Target, a viral KTSC domain-containing protein: MNKQEILNEFRKKQYFAFSFQKADGSVRYALGTNDNEYISKYWNPSKEGGYEEPEDVVRYFDVDANAWRSFRVDRFISMEPY

Starting binder, a nanobody numbered sequentially along its chain: EVQLVESGGGLVQAGDSLRLSCTASGRTSNIQEMAWFRQAPGKEREFVSVISKLDGSTDYADSVRGRFSISADSAKNTVYLQMNSLKPEDTAVYYCAVSDVYYEDDAYRKELYDHWGQGTQVTVSS

Predicted complex (target, then binder):
Amino acid sequence: MNKQEILNEFRKKQYFAFSFQKADGSVRYALGTNDNEYISKYWNPSKEGGYEEPEDVVRYFDVDANAWRSFRVDRFISMEPY
Amino acid sequence: EVQLVESGGGLVQAGDSLRLSCTASGRTSNIQEMAWFRQAPGKEREFVSVISKLDGSTDYADSVRGRFSISADSAKNTVYLQMNSLKPEDTAVYYCAVSDVYYEDDAYRKELYDHWGQGTQVTVSS
């Protein structure tokens, strides 16, 4: 999947599960969220817009870590049941 | 805004050790990655080491692995770089950098860091 297709999948639900491969070959199963009320408990949204994320990574808010995490677009595996 | 202040640089002989410190102040609650980069005259700024606030994991550039050690004091928002067995090729300005995002496999990429310190000079004479 390309970056836009991944982001479209992430937008379908407020909470979304997926998997990606790390550089060491291991698989991470992740739970992400778009819930701004949840995110604001752990991250101060005072950072202004204008930063552009590199095209080869996707940033998401990870519910298990309660922090922003990223993965490489070319290491995305699949959406997972949630 | 986050401010970063490096300290501990100096002039030393090859084989010596130095310990650098970087203290973050201001809006530090979002920080997930704290890293050291260095820049020698006429060269690009290059990755040295990183520590993750998420799990305490660390990584190192191959050129320093086994000689340098990164650590953190979360209560003080401070990261340290212990530099042992210093070589003339370690001579550089050392910069502290932070990111709000855990870039698991990409923490070596300088363009992913949001805030930078002013740098501290390390000079290793032969």

The site centred on a target strand running from Ala67 to Arg72, with the binder's CDR3 lying along it. Around it sat the target's basic Lys22, Arg28, Arg59 and Arg75, and loops carrying Trp43, Asn44, Tyr51, Pro54 and Asp56. CDR1 and CDR2 added a few contacts. All structures and shifts in binding described here were computed, not measured.

## Candidate 1: D100L

The binder's Asp100, in CDR3, only grazed the target's Trp43 and Trp68. With D100L, the predicted hold on the target loosened. Leucine merely brushed Trp68, although the binder's Asp114 now rested against the target's Tyr51. The change probably gave up a useful polar group without burying any hydrophobic surface in return. The starting design stayed.

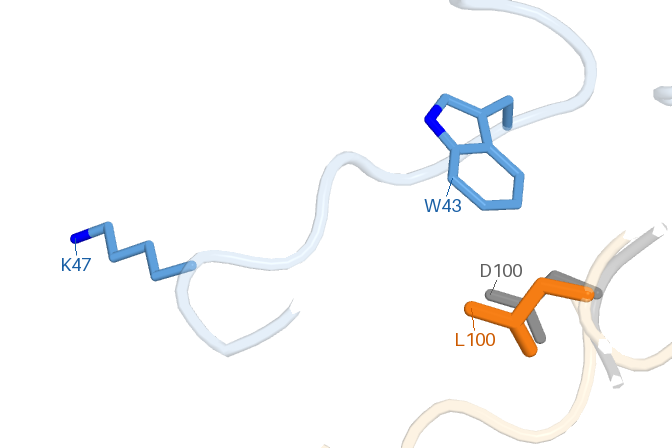
D100L near the target's Trp43 and Lys47, with the old side chain gray, the new one orange and target residues blue. These views use one predicted model apiece and draw its polar contacts as dashes; a bond that most other predictions lack is treated as absent in the text.

## Candidate 2: Y103G

The ring of the binder's Tyr103 lay against the target's Ser70. Per the model, Y103G probably impaired recognition severely. Glycine hardly reached Ser70, and a new salt bridge from the binder's Glu104 to the target's Arg28 did not compensate. Removing the side chain likely left a gap and made CDR3 floppier, so that ordering it would cost more.

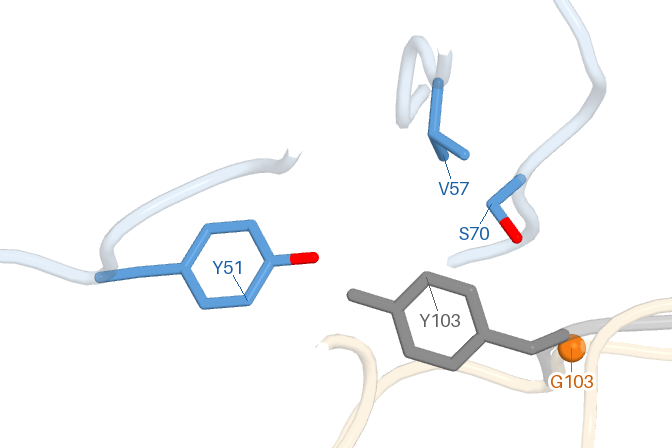
Y103G with the target's Tyr51, Val57 and Ser70.

## Candidate 3: L54V+L112Y

The binder's Leu54, in CDR2, touched the target's Ala65 and Arg69, while Leu112, in CDR3, sat on the target's Pro54. The L54V+L112Y form was predicted to grip less tightly. The shorter valine just skimmed Arg69, and tyrosine kept the Pro54 contact. The binder's Asp105 and Tyr108 lost their hydrogen bonds to the target's Ala23 and Arg72. Either lost reach at 54 or extra bulk at 112 could have been responsible.

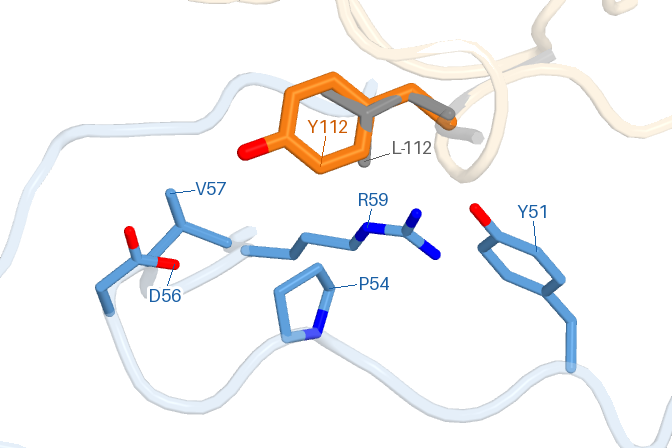
L112Y with the target's Tyr51, Pro54 and Asp56.

## Candidate 4: Y103N+L112R

Here the binder gave up Tyr103, on the target's Ser70, and Leu112, on its Pro54. Computed binding after Y103N+L112R was weaker. Both new side chains hydrogen-bonded to Ser70, and arginine also lay against the target's Pro54 and Val57. However, the binder's Tyr102 lost its backbone pairing with Ser70, and Gln32 and Tyr108 lost contacts too. Two side chains converging on one serine may have displaced the loop. The starting design remained the best so far.

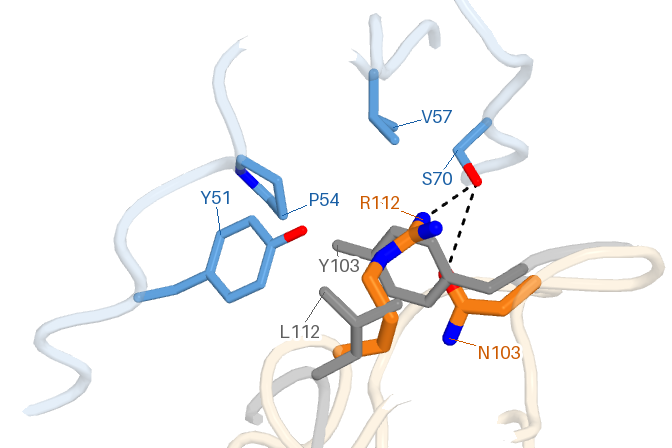
Y103N+L112R with the target's Pro54, Val57 and Ser70.

## Candidate 5: Y102D

The binder's Tyr102 paired through its backbone with the target's Trp68 and Ser70 and leaned on Arg69. With Y102D, the modelled hold tightened. Aspartate kept only the Trp68 pairing. The binder's Glu104 traded its salt bridge with the target's Arg69 for one with Arg28, and Asp114 settled against the target's Tyr51. Another negative charge plausibly suited this basic surface, even though Asp102 formed no salt bridge yet. This became the best design so far.

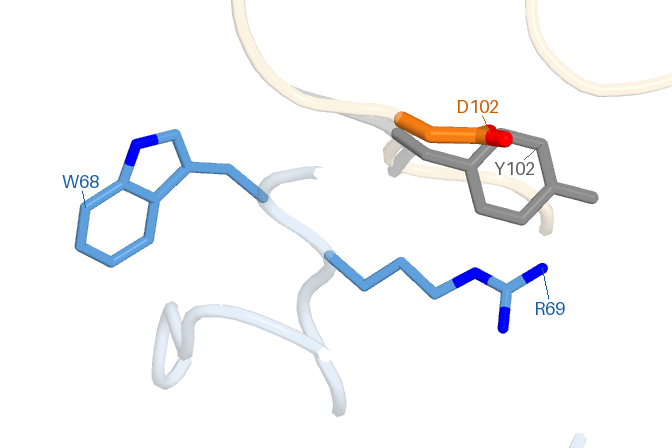
Y102D beside the target's Trp68 and Arg69.

## Candidate 6: D106S+D114T

The binder's Asp106 formed a salt bridge with the target's Arg72, and Asp114 touched its Tyr51. Per the model, D106S+D114T probably did heavy damage to recognition. Serine and threonine still touched the same partners, and the binder's Asp102 gained backbone bonds to the target's Ser70. But the salt bridge vanished, along with hydrogen bonds from the binder's Asp105 and Tyr108. Serine may have been too small to offer anything in place of the charge, though the threonine could share the blame.

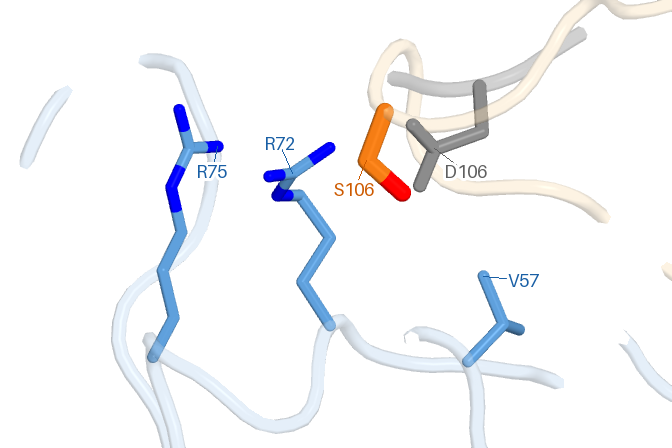
D106S with the target's Val57, Arg72 and Arg75.

## Candidate 7: R27Y+D114N

The binder's Arg27, in CDR1, skimmed the target's loop from Asn44 to Ser46, and Asp114 rested on the target's Tyr51. The R27Y+D114N form was expected to grip about as tightly. Tyrosine lay against Asn44 and hydrogen-bonded to it, while asparagine drew back from Tyr51 and the binder's Val101 left the target's Arg59. Small gains and losses may have cancelled, and neither change was kept.

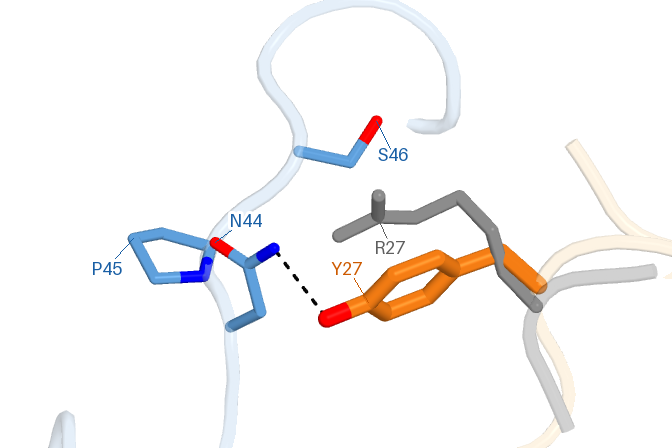
R27Y along the target's Asn44, Pro45 and Ser46.

## Candidate 8: D102M+E104Q

The binder's Asp102 paired with the backbone of the target's Trp68, and Glu104 made salt bridges with the target's Lys22 and Arg28. Predicted binding after D102M+E104Q was much weaker. Methionine restored backbone pairing with the target's Ser70, but glutamine managed only a hydrogen bond to Arg28, and the binder's Tyr108 and Asp114 lost contacts. Stripping two acids from a loop facing lysine and arginines was the likely cost, and the extra backbone pairing did not cover it.

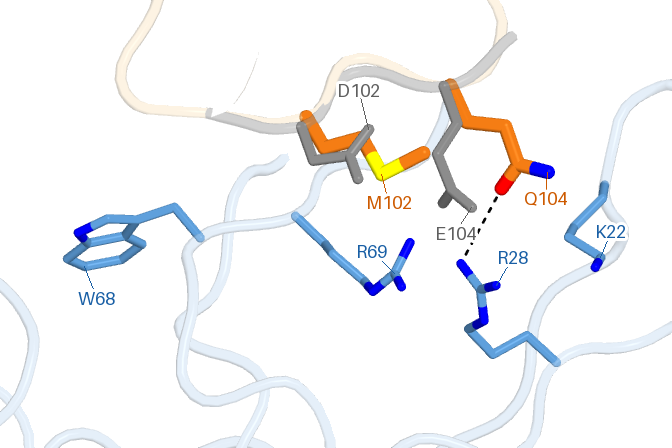
D102M+E104Q with the target's Lys22, Arg28, Trp68 and Arg69.

## Candidate 9: M34T+Y103N

The binder's Met34, in CDR1, had no lasting contact with the target, while Tyr103 now lay against the target's Arg59 and Ser70. With M34T+Y103N, the computed hold tightened. Thr34 also stayed off the target, and Asn103 hydrogen-bonded to Ser70. A compact amide may have suited the serine's hydroxyl better than a ring did, although an indirect effect of Thr34 could not be excluded. The result also cast suspicion on Arg112 in candidate 4. Both changes were carried forward.

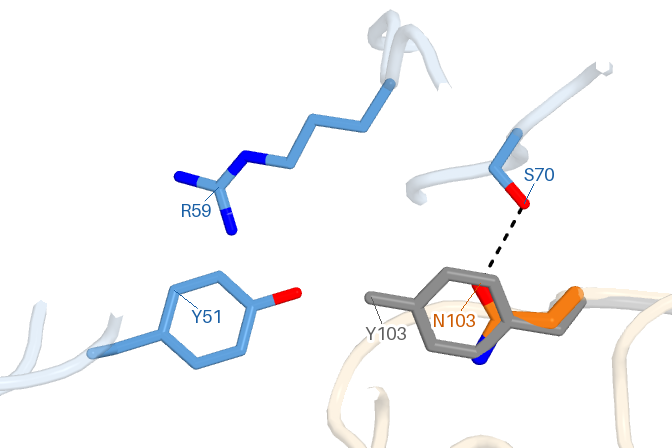
Y103N with the target's Tyr51, Arg59 and Ser70.

## Candidate 10: V101W

The binder's Val101 nestled against the target's Trp68, Arg69 and Ser70. Per the model, V101W probably impaired recognition badly. Tryptophan kept Trp68 but otherwise shifted to the target's Tyr51 and Arg59, leaving Arg69 and Ser70. The indole was likely too large for the spot that valine filled, and valine's branched shape may also have helped keep the backbone extended along the target strand.

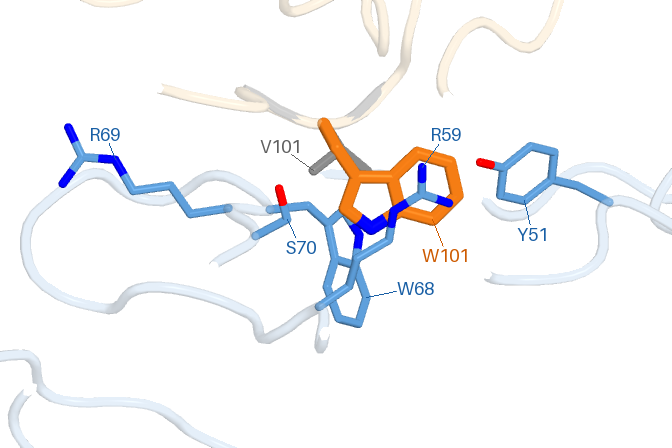
V101W among the target's Tyr51, Arg59, Trp68, Arg69 and Ser70.

## Candidate 11: D106L+D114S

The binder's Asp106 still bridged to the target's Arg72, and Asp114 by now only brushed its Tyr51. The D106L+D114S form was predicted to grip more tightly. Leucine spread across the target's Val57, Ser70, Phe71 and Arg72, while Ser114 remained marginal. The binder's Asp102 gained a salt bridge with the target's Arg69, and its Arg109 no longer sat close to the like-charged Arg72. Leucine apparently repaid the lost charge with hydrophobic packing, which serine could not do in candidate 6. The pair joined the best design so far, though neither was tested alone.

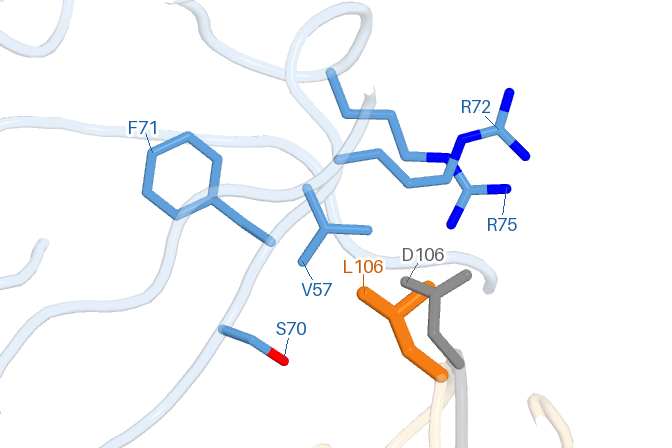
D106L with the target's Val57, Ser70, Phe71 and Arg72.

## Candidate 12: N30M+D105N

The binder's Asn30, in CDR1, sat against the target's Trp43 and Asn44 and bonded to the Asn44 backbone. Asp105 bonded to the backbone of the target's Ala23 and bridged to its Arg75. Modelled binding after N30M+D105N was far weaker. Methionine found no stable contact, and asparagine still touched Ala23 but made neither polar link. Two separate anchors seem to have gone at once, so their shares of the loss were unclear.

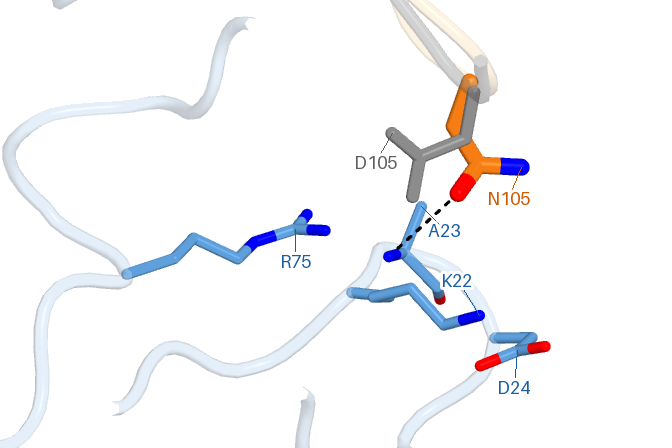
D105N with the target's Lys22, Ala23 and Arg75.

## Candidate 13: L54N+D100N

In the best design so far, the binder's Leu54 only skimmed the target's Ala65 and Arg69, whereas Asp100 touched and hydrogen-bonded to the target's Trp43. With L54N+D100N, the expected hold loosened. Asn54 was equally peripheral, but Asn100 lost the Trp43 bond, and the binder's Asp105 lost its bridge to the target's Arg75. An amide accepts hydrogen bonds less strongly than a carboxylate, which made position 100 the likelier cause and agreed with candidate 1.

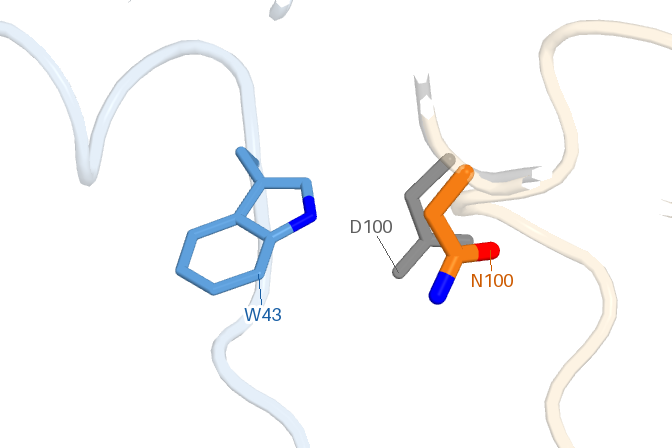
D100N beside the target's Trp43.

## Candidate 14: L54D+V101Q

The binder's Leu54 lay at the edge of the site, and Val101 sat on the target's Trp68 and Arg69. Per the model, L54D+V101Q probably impaired recognition. Asp54 drifted off the target. Glutamine hydrogen-bonded to the target's Tyr51, Arg59 and Ser70, but the binder's Asn103 lost its own Ser70 bond and Leu106 left the target's Val57. The new bonds may simply have displaced existing ones while incurring the cost of taking a polar group out of water.

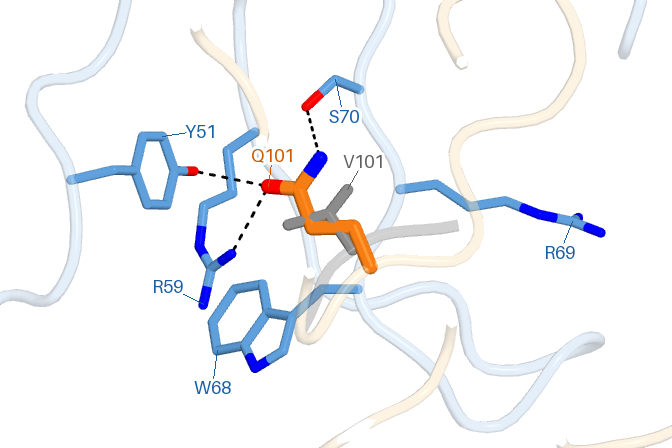
V101Q with the target's Tyr51, Arg59, Trp68 and Ser70.

## Candidate 15: E111D

The binder's Glu111, in CDR3, made glancing contact with the target's Tyr51, Glu52 and Pro54. The E111D form was computed to grip about as tightly. Aspartate settled against Pro54, the binder's Glu1 reached the target's Glu48, and its Gln32 left the target's Ala67. Shortening a peripheral side chain while keeping its charge probably mattered little. Glu111 stayed.

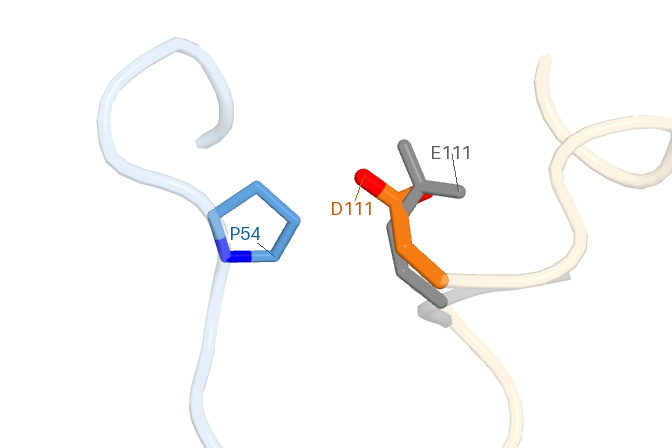
E111D next to the target's Pro54.

## Candidate 16: R27Y+D100R

The binder's Arg27 now bonded to the backbone of the target's Asn44 and Pro45, and Asp100 held its Trp43. Predicted binding after R27Y+D100R was weaker. Tyrosine bonded to Asn44 and also touched the target's Lys47, while Arg100 abandoned Trp43 for a salt bridge with the target's Glu48. Since R27Y had been part of a neutral pair earlier, suspicion fell on the charge reversal, which put another cation near an already basic surface.

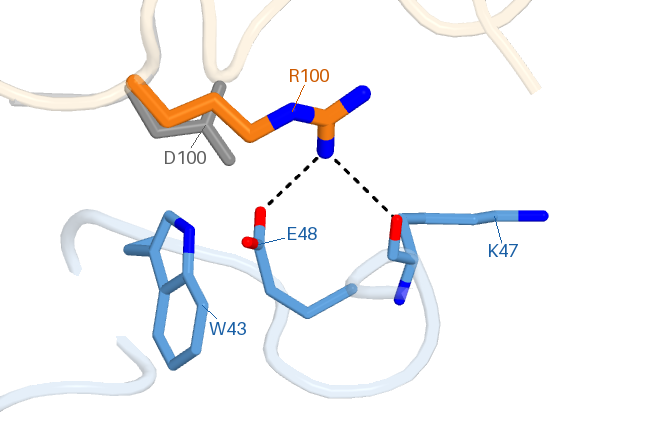
D100R with the target's Trp43, Lys47 and Glu48.

## Candidate 17: N30S+L112R

The binder's Asn30 held the target's Trp43 and Asn44, and Leu112 covered its Pro54. With N30S+L112R, the modelled hold loosened sharply. The complex could not be placed with confidence, so there were no reliable contacts to explain the drop. Both positions had figured in earlier predicted losses, and either change could have contributed.

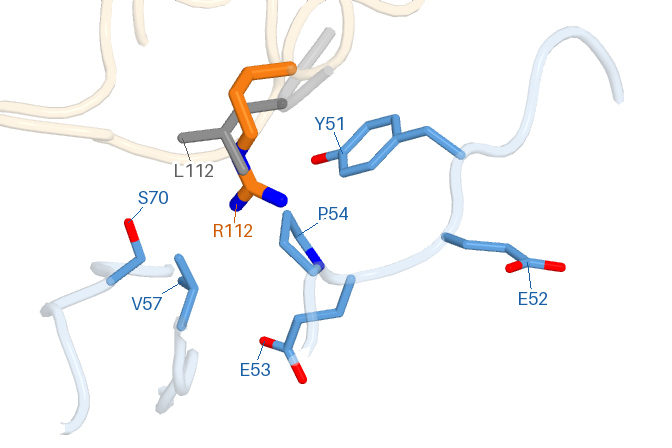
L112R with the target's Tyr51, Pro54, Val57 and Ser70.

## Candidate 18: N103Y+L106D

This pair restored two starting residues, replacing the binder's Asn103, bonded to the target's Ser70, and Leu106, spread over the target's Val57 and Ser70 to Arg72. Per the model, N103Y+L106D probably impaired recognition. The salt bridge to Arg72 returned, but the Ser70 hydrogen bond and the broad leucine packing went, as did the bridge from the binder's Asp102 to the target's Arg69. Because the binder kept Thr34 and Ser114, this supported a joint role for Asn103 and Leu106 in the earlier gains.

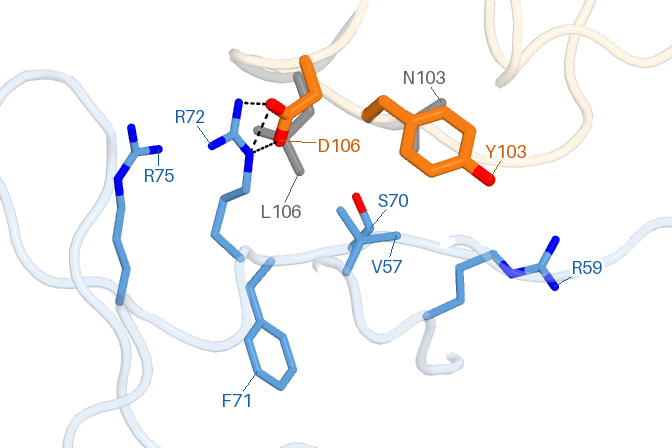
N103Y+L106D with the target's Val57, Ser70, Phe71 and Arg72.

## Candidate 19: N30T+R109M

The binder's Asn30 bonded to the backbone of the target's Asn44, and Arg109, in CDR3, formed a salt bridge with the target's Asp56. The N30T+R109M form was expected to grip less tightly. Threonine only grazed Asn44, and methionine swapped the salt bridge for contact with the target's Val57. That modest packing probably could not replace two well-matched polar links. Neither change was kept.

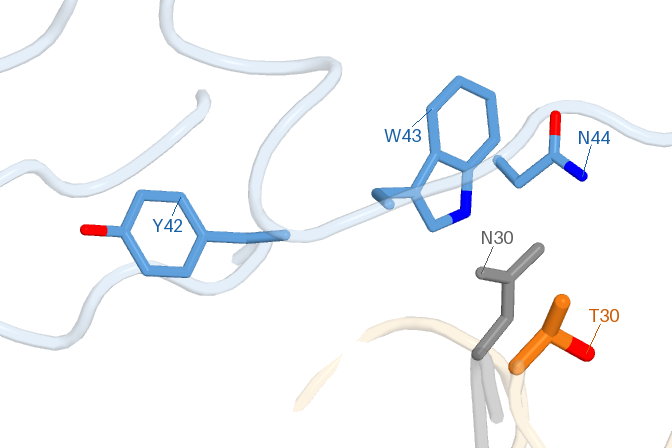
N30T with the target's Tyr42, Trp43 and Asn44.

## What the predictions favored

Candidate 11 was the best overall, carrying M34T+Y102D+Y103N+D106L+D114S. Its interface was modelled with confidence, and its predicted binding was far better than the starting design's.

Final sequence: EVQLVESGGGLVQAGDSLRLSCTASGRTSNIQETAWFRQAPGKEREFVSVISKLDGSTDYADSVRGRFSISADSAKNTVYLQMNSLKPEDTAVYYCAVSDVDNEDLAYRKELYSHWGQGTQVTVSS

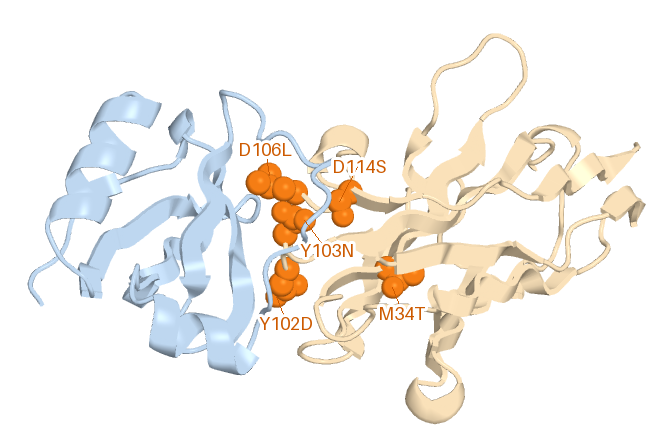
The final complex, with the target pale blue, the binder pale orange and side chains that differ from the start as orange spheres.

The predictions favored a CDR3 that paired with the target's Trp68 backbone and pointed acids at the surrounding arginines: Asp102 at Arg69, Glu104 at Arg28 and Arg69, and Asp105 at Arg75. Among these, they favored a compact hydrophobic Val101, a small hydrogen-bonding Asn103 for the target's Ser70, and Leu106 over the target's Val57, Phe71 and Arg72, where packing appeared to be worth more than a salt bridge.

Around that core, they favored keeping the binder's Asp100 and Asn30 on the target's Trp43 and Asn44 loop, Arg109 opposite its Asp56, and Leu112 on its Pro54. Binder positions 27, 111 and 114 looked more tolerant, while no candidate that replaced Leu54 improved matters. Much of this evidence came from paired changes.

The things to avoid, by these predictions, were glycine at 103, a large or long side chain at 101, arginine at 100 or 112, replacing Asn30, and removing acids without supplying good packing in exchange.